Designing a minibinder against an MmcQ/YjbR family protein

This site asks a binder to cover aromatic and methionine side chains while accommodating the acids, lysines and asparagines around them, many of them on loops. The target is a predicted DNA-binding protein of the MmcQ/YjbR family from Chitinophaga costaii, possibly just one domain of it. All structures and outcomes here are computed, and none has been checked at the bench.

Target sequence: MLSKNNSYEPITLTEKGRVFPPGFFMPTTHPRLPPLAIPLLQNRAPCRTLPAMNIEAFQQYCSSLKGVTEEFPFGENTLVYKVAGKMFVLTDIDTFESINLKADPEEVIERQERYSSVTPGYHMNKKYWITVETNGDVPNKILQEWIKQSYDLVVSKLPRKDREQL

Starting binder, a helical protein of 87 residues: NDEDEEEVRQLLEQLREIRRRETNPAIKELIRIMIELIKQIRSPESARFLLISILFVLKDTDDPEDIEELLREILADLRAALAAQAQ

Predicted starting complex, target first:
Amino acid sequence: MLSKNNSYEPITLTEKGRVFPPGFFMPTTHPRLPPLAIPLLQNRAPCRTLPAMNIEAFQQYCSSLKGVTEEFPFGENTLVYKVAGKMFVLTDIDTFESINLKADPEEVIERQERYSSVTPGYHMNKKYWITVETNGDVPNKILQEWIKQSYDLVVSKLPRKDREQL
Amino acid sequence: NDEDEEEVRQLLEQLREIRRRETNPAIKELIRIMIELIKQIRSPESARFLLISILFVLKDTDDPEDIEELLREILADLRAALAAQAQ
Repeated sequence: MLSKNNSYEPITLTEKGRVFPPGFFMPTTHPRLPPLAIPLLQNRAPCRTLPAMNIEAFQQYCSSLKGVTEEFPFGENTLVYKVAGKMFVLTDIDTFESINLKADPEEVIERQERYSSVTPGYHMNKKYWITVETNGDVPNKILQEWIKQSYDLVVSKLPRKDREQL
Repeated sequence: NDEDEEEVRQLLEQLREIRRRETNPAIKELIRIMIELIKQIRSPESARFLLISILFVLKDTDDPEDIEELLREILADLRAALAAQAQ
């Protein structure tokens, strides 16, 4: 229950008055991959190629993008990367079980249909924000591409003046 | 714990500051209501999560209609949490 709280049920109120974030919560009980996810992962990215993304690789990749700042605007555990002051990817730095990132609305729908590890961003603008499990059916290379695409989406919406200063 | 309560206070002050500068009357009123209701949440962990959600919306989205929609979604969850807490 705690580990599966998502937007298909309004807040799982398993304890009186308590609200639990689905994306920042329960590392030990979330990576139950459905059977579909396992064949897809083996089919697209056999384990022989790349290790799973870890927090250090995530930080290195995000920091390599032009004009990026690393911030903790919501307290010690919420790692946020911004470009020109706009958030494009975030995670819980301690657990690193999922990340939140943006995509074009069509991609948001397609990614959720394609991958069982992708869900709508809870309490986020679901037109653009998704939650992606870091150890699920999305291959590491694809996840890196999605981080770059989230960055590009945010940059594409900046005023020209701000975009040119990157 | 003491760190969670301090984070709640700091997040709440951020929200109050945003409200002071907000010029859209509907958004300003929503924030006021949410501040008053969050002060009634007994769990610092739950209060912290709801505050982060509200602040995320306000920092991520520029469109006032999108902000109102998302804040009302969070407000519904906040009211549900308070109703459950009262039992």

At the outset, binder helix 3 lays F56 against target F74, M87, L90, M124 and W129, and F49 against target V19, F20, P21, Y122 and H123. Helix 4 runs along target residues 122 to 126, and helix 1 reaches target F74 through L11. Each mutant is built on and compared with the best design so far, the incumbent. Changes always refer to binder positions.

The first mutant, F to M at position 49, L to Y at 70 and A to G at 80, ranks worse. M49 keeps none of the ring's steady contacts. Y70 gains a hydrogen bond to target N125 but leaves M124, and G80 gives up a faint touch on target L13. Lost packing is a plausible cause, though the changes cannot be separated.

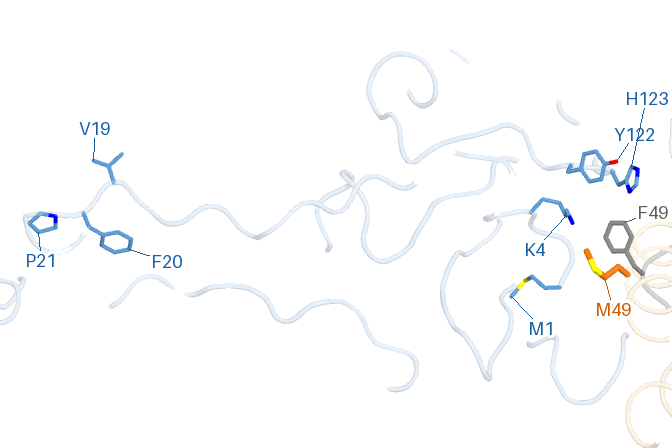
F to M at position 49 near target V19, F20, P21, Y122 and H123, with the old side chain gray, the new one orange and target residues blue. Only one of the repeated predictions is pictured each time, with dashes for its possible hydrogen bonds; the text follows the consensus of the predictions, so the two can differ.

With F to K at position 49 and D to R at 77, computed binding goes down. Lysine finds no steady partner where the ring sat. On helix 4, D77 hydrogen-bonds to target Y122 and H123, whereas the longer, positive arginine only grazes H123. Binder I74 also loses its hold on that histidine.

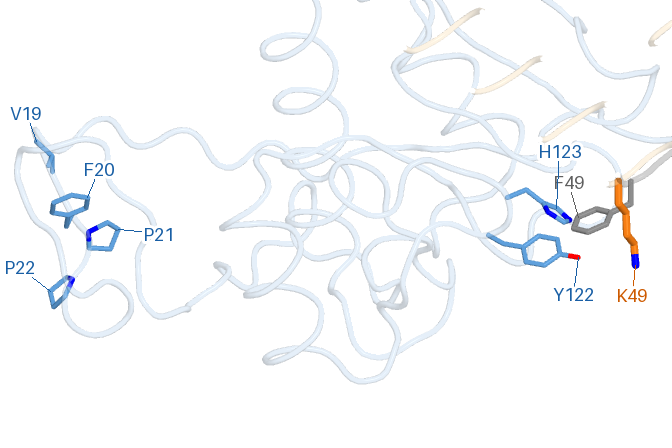
F to K at position 49 beside target V19, F20, P21, Y122 and H123.

A to Q at position 84 with Q to N at 85 is disfavored by the calculation. These residues at the end of helix 4 only brush the target around L13 to G17, and their replacements make nothing firmer. The binder shifts, but such faint contacts do little to explain the result.

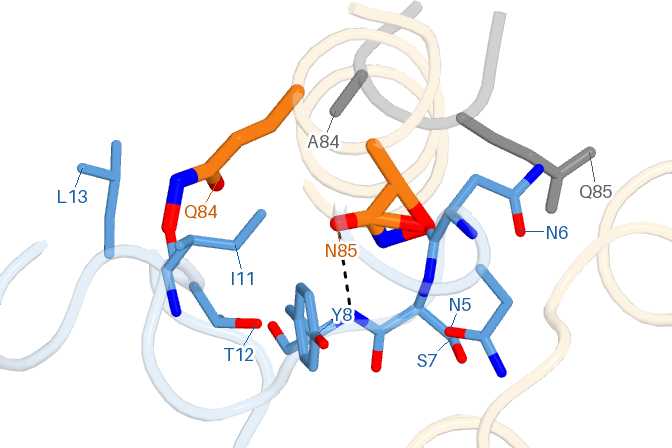
A to Q at position 84 and Q to N at 85, near target I11, T12 and L13.

Combining L to P at position 50, D to R at 60 and E to Q at 73 is predicted to be severely damaging. No reliable bound arrangement emerges. In the incumbent, D60 pairs with target K102 and hydrogen-bonds to W129, while E73 pairs with target K126. Removing both acids could be costly, as could putting a helix-breaking proline inside helix 3.

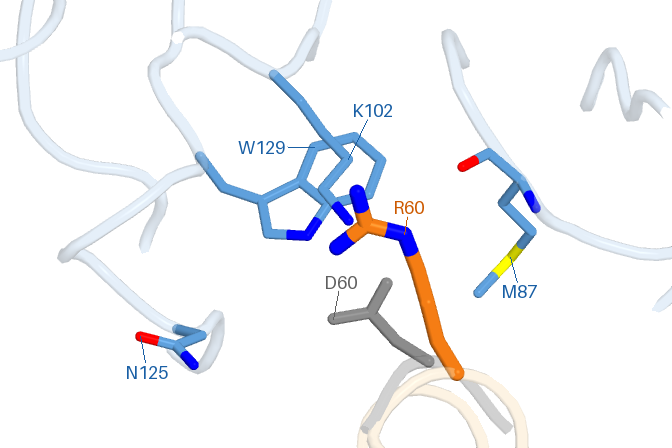
D to R at position 60, laid onto the earlier design's pose, with target M87, K102 and W129.

E to T at position 45, F to V at 49 and D to L at 77 are together expected to hurt. T45 no longer reaches target F20, the small valine retains only target H123, and leucine cannot replace the aspartate's hydrogen bonds. The salt bridge from binder E73 to target K126 goes too.

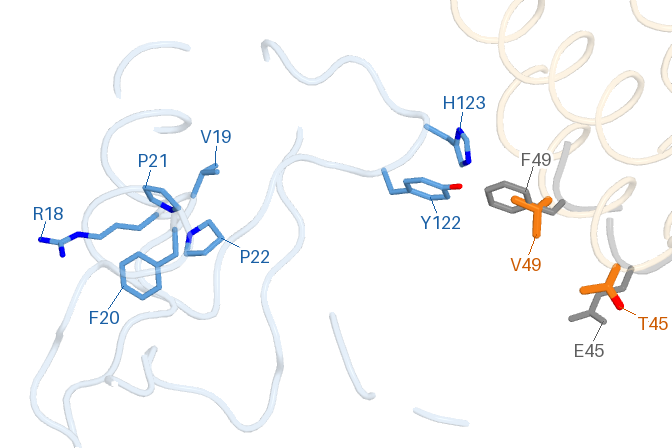
F to V at position 49 and E to T at 45, with target F20, P21, Y122 and H123.

For E to M at position 7 with K to A at 59, computed binding goes up. On helix 1, E7 barely meets target G75 and E76, while methionine settles onto G75. Taking an acid away from an acidic loop may be the benefit. On helix 3, alanine touches target F74 more lightly than lysine did, and binder F49 slips off target P21. Both changes enter the incumbent.

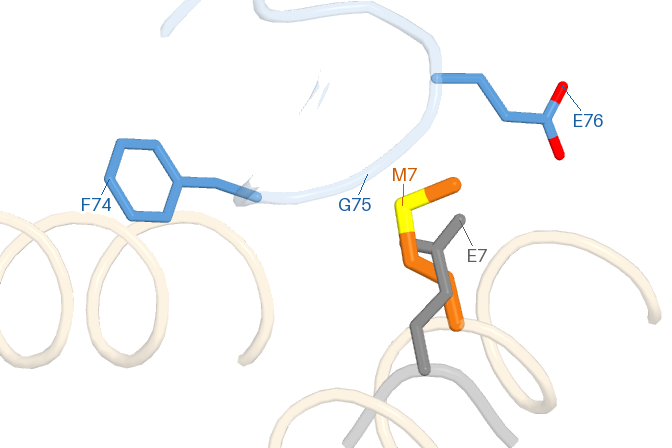
E to M at position 7 beside target F74, G75 and E76.

The mutant with L to F at position 50, V to Y at 57 and L to T at 70 ranks far worse. Y57 reaches target N125, but F50 has no steady contact and T70 abandons target M124 and N125. Binder D62 loses its salt bridge to target K86, and binder D77 its bond to target Y122. The bulky tyrosine and shorter threonine may together unseat this edge.

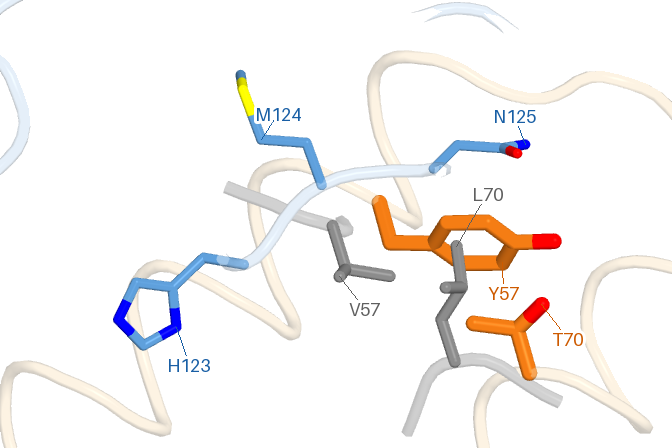
V to Y at position 57 and L to T at 70, with target H123, M124 and N125.

The calculation also disfavors R to T at position 48, F to V at 49 and I to S at 74. T48 drops a slight touch on target N77. Valine and serine largely vacate the surface of target Y122 and H123, and binder D77 loses its bond to Y122. A regained salt bridge from binder D60 to target K102 apparently cannot compensate.

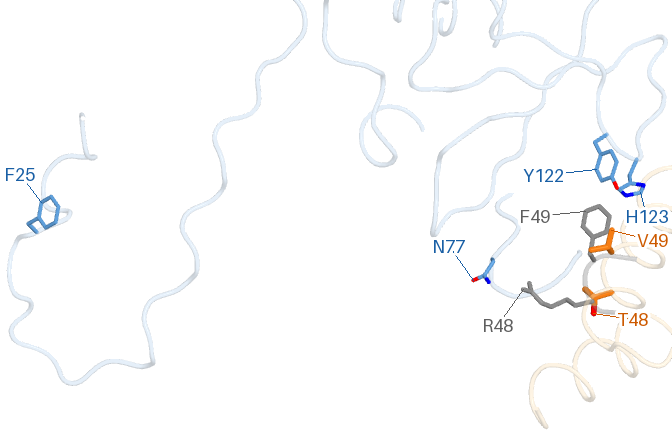
F to V at position 49 and R to T at 48, with target N77, Y122 and H123.

M to F at position 7 with F to I at 49 lowers computed binding. F7 rests on target E76 instead of G75, and binder E3 ends up near that same acid. I49 loses target Y122 and H123, suggesting that being hydrophobic is not enough there.

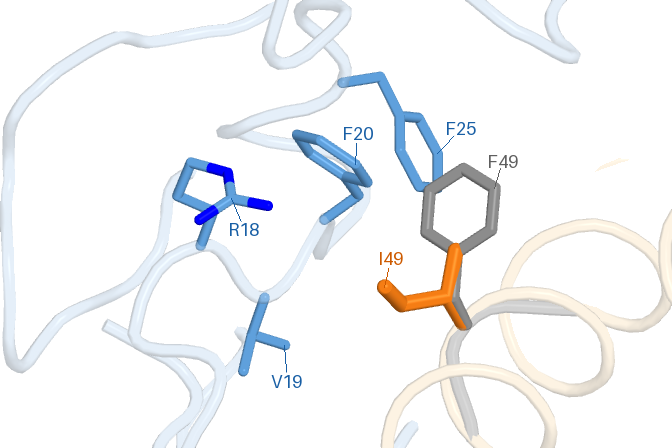
F to I at position 49, with the old binder laid onto the new pose, near target V19, F20 and F25.

E to R at position 6 with S to I at 46 is predicted to be advantageous. Position 6 previously had no steady partner, and arginine now forms a salt bridge with target E76. That is the likelier source of the gain, since neither S46 nor I46 holds the target at this stage. Both changes carry forward, although binder E3 now sits close to target E76.

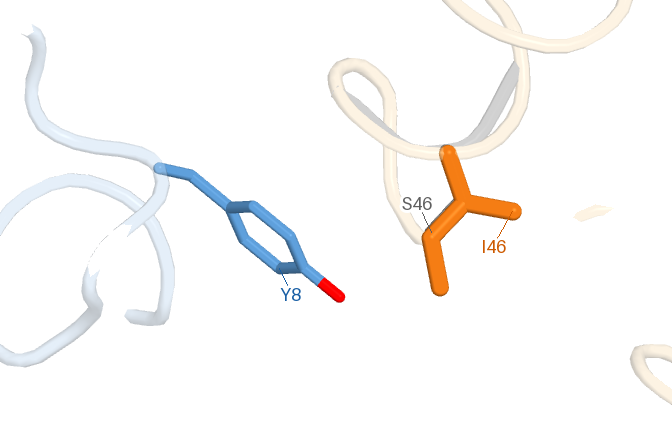
S to I at position 46, with the old binder laid onto the new pose, and target Y8.

E to R at position 3, L to F at 50 and D to E at 66 together rank better. R3 replaces a likely repulsion with salt bridges to target E76 and D94 and a hydrogen bond to N77. F50 lies against target H123, which leucine only skimmed, and the longer E66 hydrogen-bonds to target N125. The bridge from binder D62 to target K86 is lost. F50 also appeared in a much poorer mutant, so its value is uncertain and may depend on its neighbors. This becomes the incumbent.

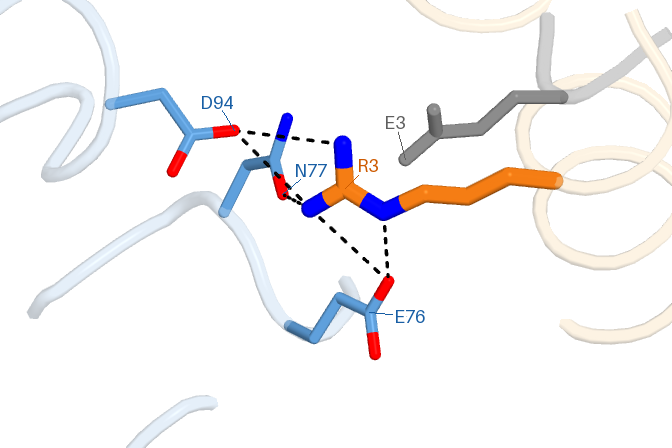
E to R at position 3 with target E76, N77 and D94.

R to D at position 3 with S to N at 53 is expected to hurt. Aspartate loses all of the arginine's contacts, while N53 preserves serine's hydrogen bond and packing with target H123. That points toward the charge reversal as the problem.

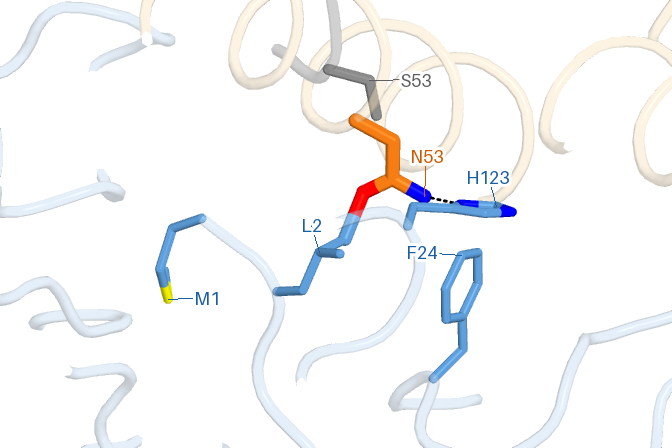
S to N at position 53 with target F24 and H123.

With R to Y at position 3 and D to Y at 60, computed binding drops sharply. Y3 hydrogen-bonds to the backbone of target E76 but cannot form salt bridges. Y60 keeps target M87 while trading W129 for K82. The binder adopts a different pose, perhaps because two separate anchors are disturbed at once.

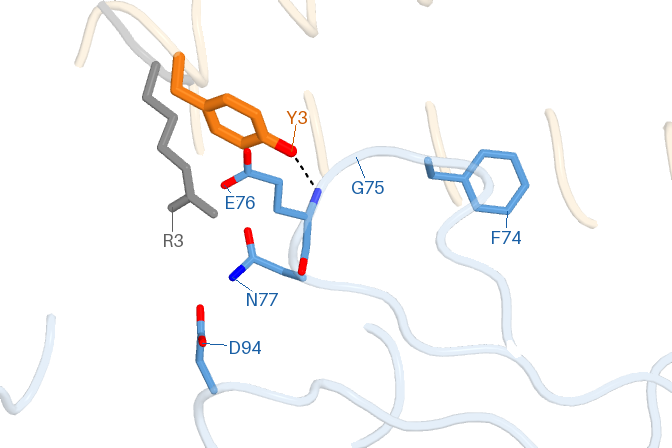
R to Y at position 3 beside target E76, N77 and D94.

M to Q at position 7 with E to K at 73 is predicted to be tolerated, ranking about level. Glutamine exchanges methionine's broader packing for a hydrogen bond and contact with target E76. K73 loses target H123 and the K126 salt bridge. Either both changes matter little or they offset each other, and the incumbent stays.

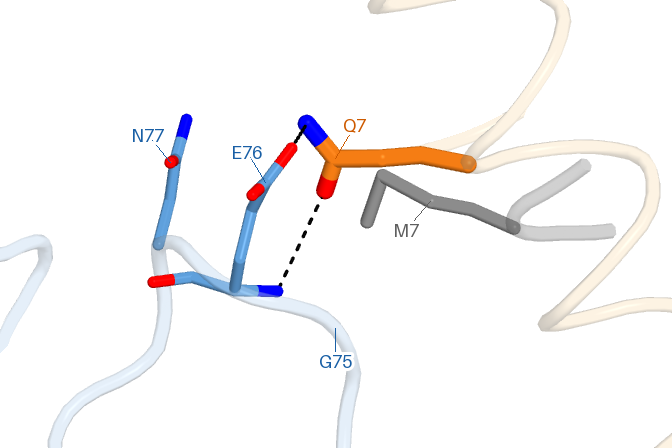
M to Q at position 7 with target G75, E76 and N77.

L to F at position 70 with D to H at 77 ranks worse. Histidine keeps the hydrogen bonds to target Y122 and H123 and adds packing. However, F70 loses target M124, binder E66 leaves target N125, and binder E73 comes off target H123. The larger rings may be displacing helix 4.

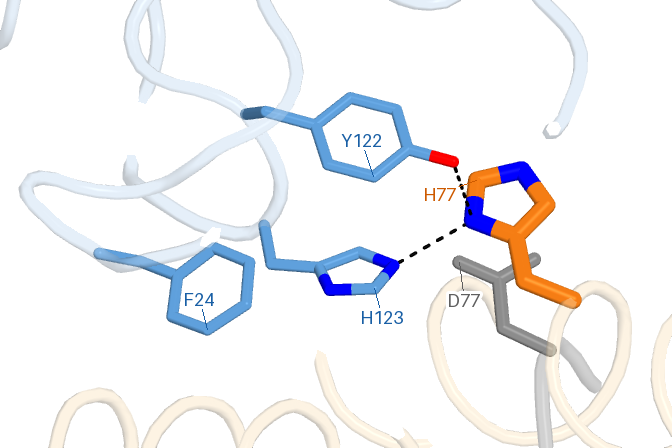
D to H at position 77 with target F24, Y122 and H123.

The best design overall carries R3, R6, M7, I46, F50, A59 and E66. It ranks far better than the start, with a confidently predicted interface.

Final binder: NDRDERMVRQLLEQLREIRRRETNPAIKELIRIMIELIKQIRSPEIARFFLISILFVLADTDDPEEIEELLREILADLRAALAAQAQ

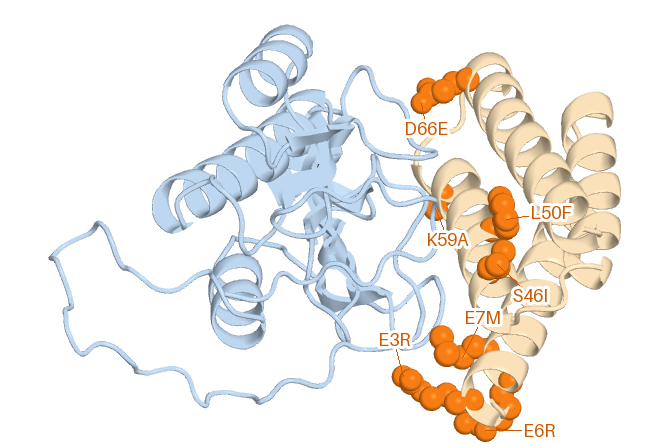
The whole final complex, with the target pale blue, the binder pale orange and side chains that differ from the start as orange spheres.

The predictions favor a hydrophobic center, with binder F56 against target F74, M87, L90, M124 and W129, and binder L11, I52, L55 and A59 around target F74, though F56 itself was never varied. Around target Y122 and H123, they favor an aromatic ring at binder position 49, hydrophobic support from I74, and small hydrogen-bonding residues at 53 and 77. Binder L70 suits target M124 and N125, with E66 bonding alongside, and binder D60 suits target W129. Facing target E76 and D94, helix 1 does best with arginine at 3 and 6 and an uncharged methionine or glutamine at 7.

The calculations argue against acids facing that acidic loop, proline within helix 3, bulky residues at 60, and replacing F49, L70 or D77. Because every mutant combines changes, these preferences for individual positions remain inferences.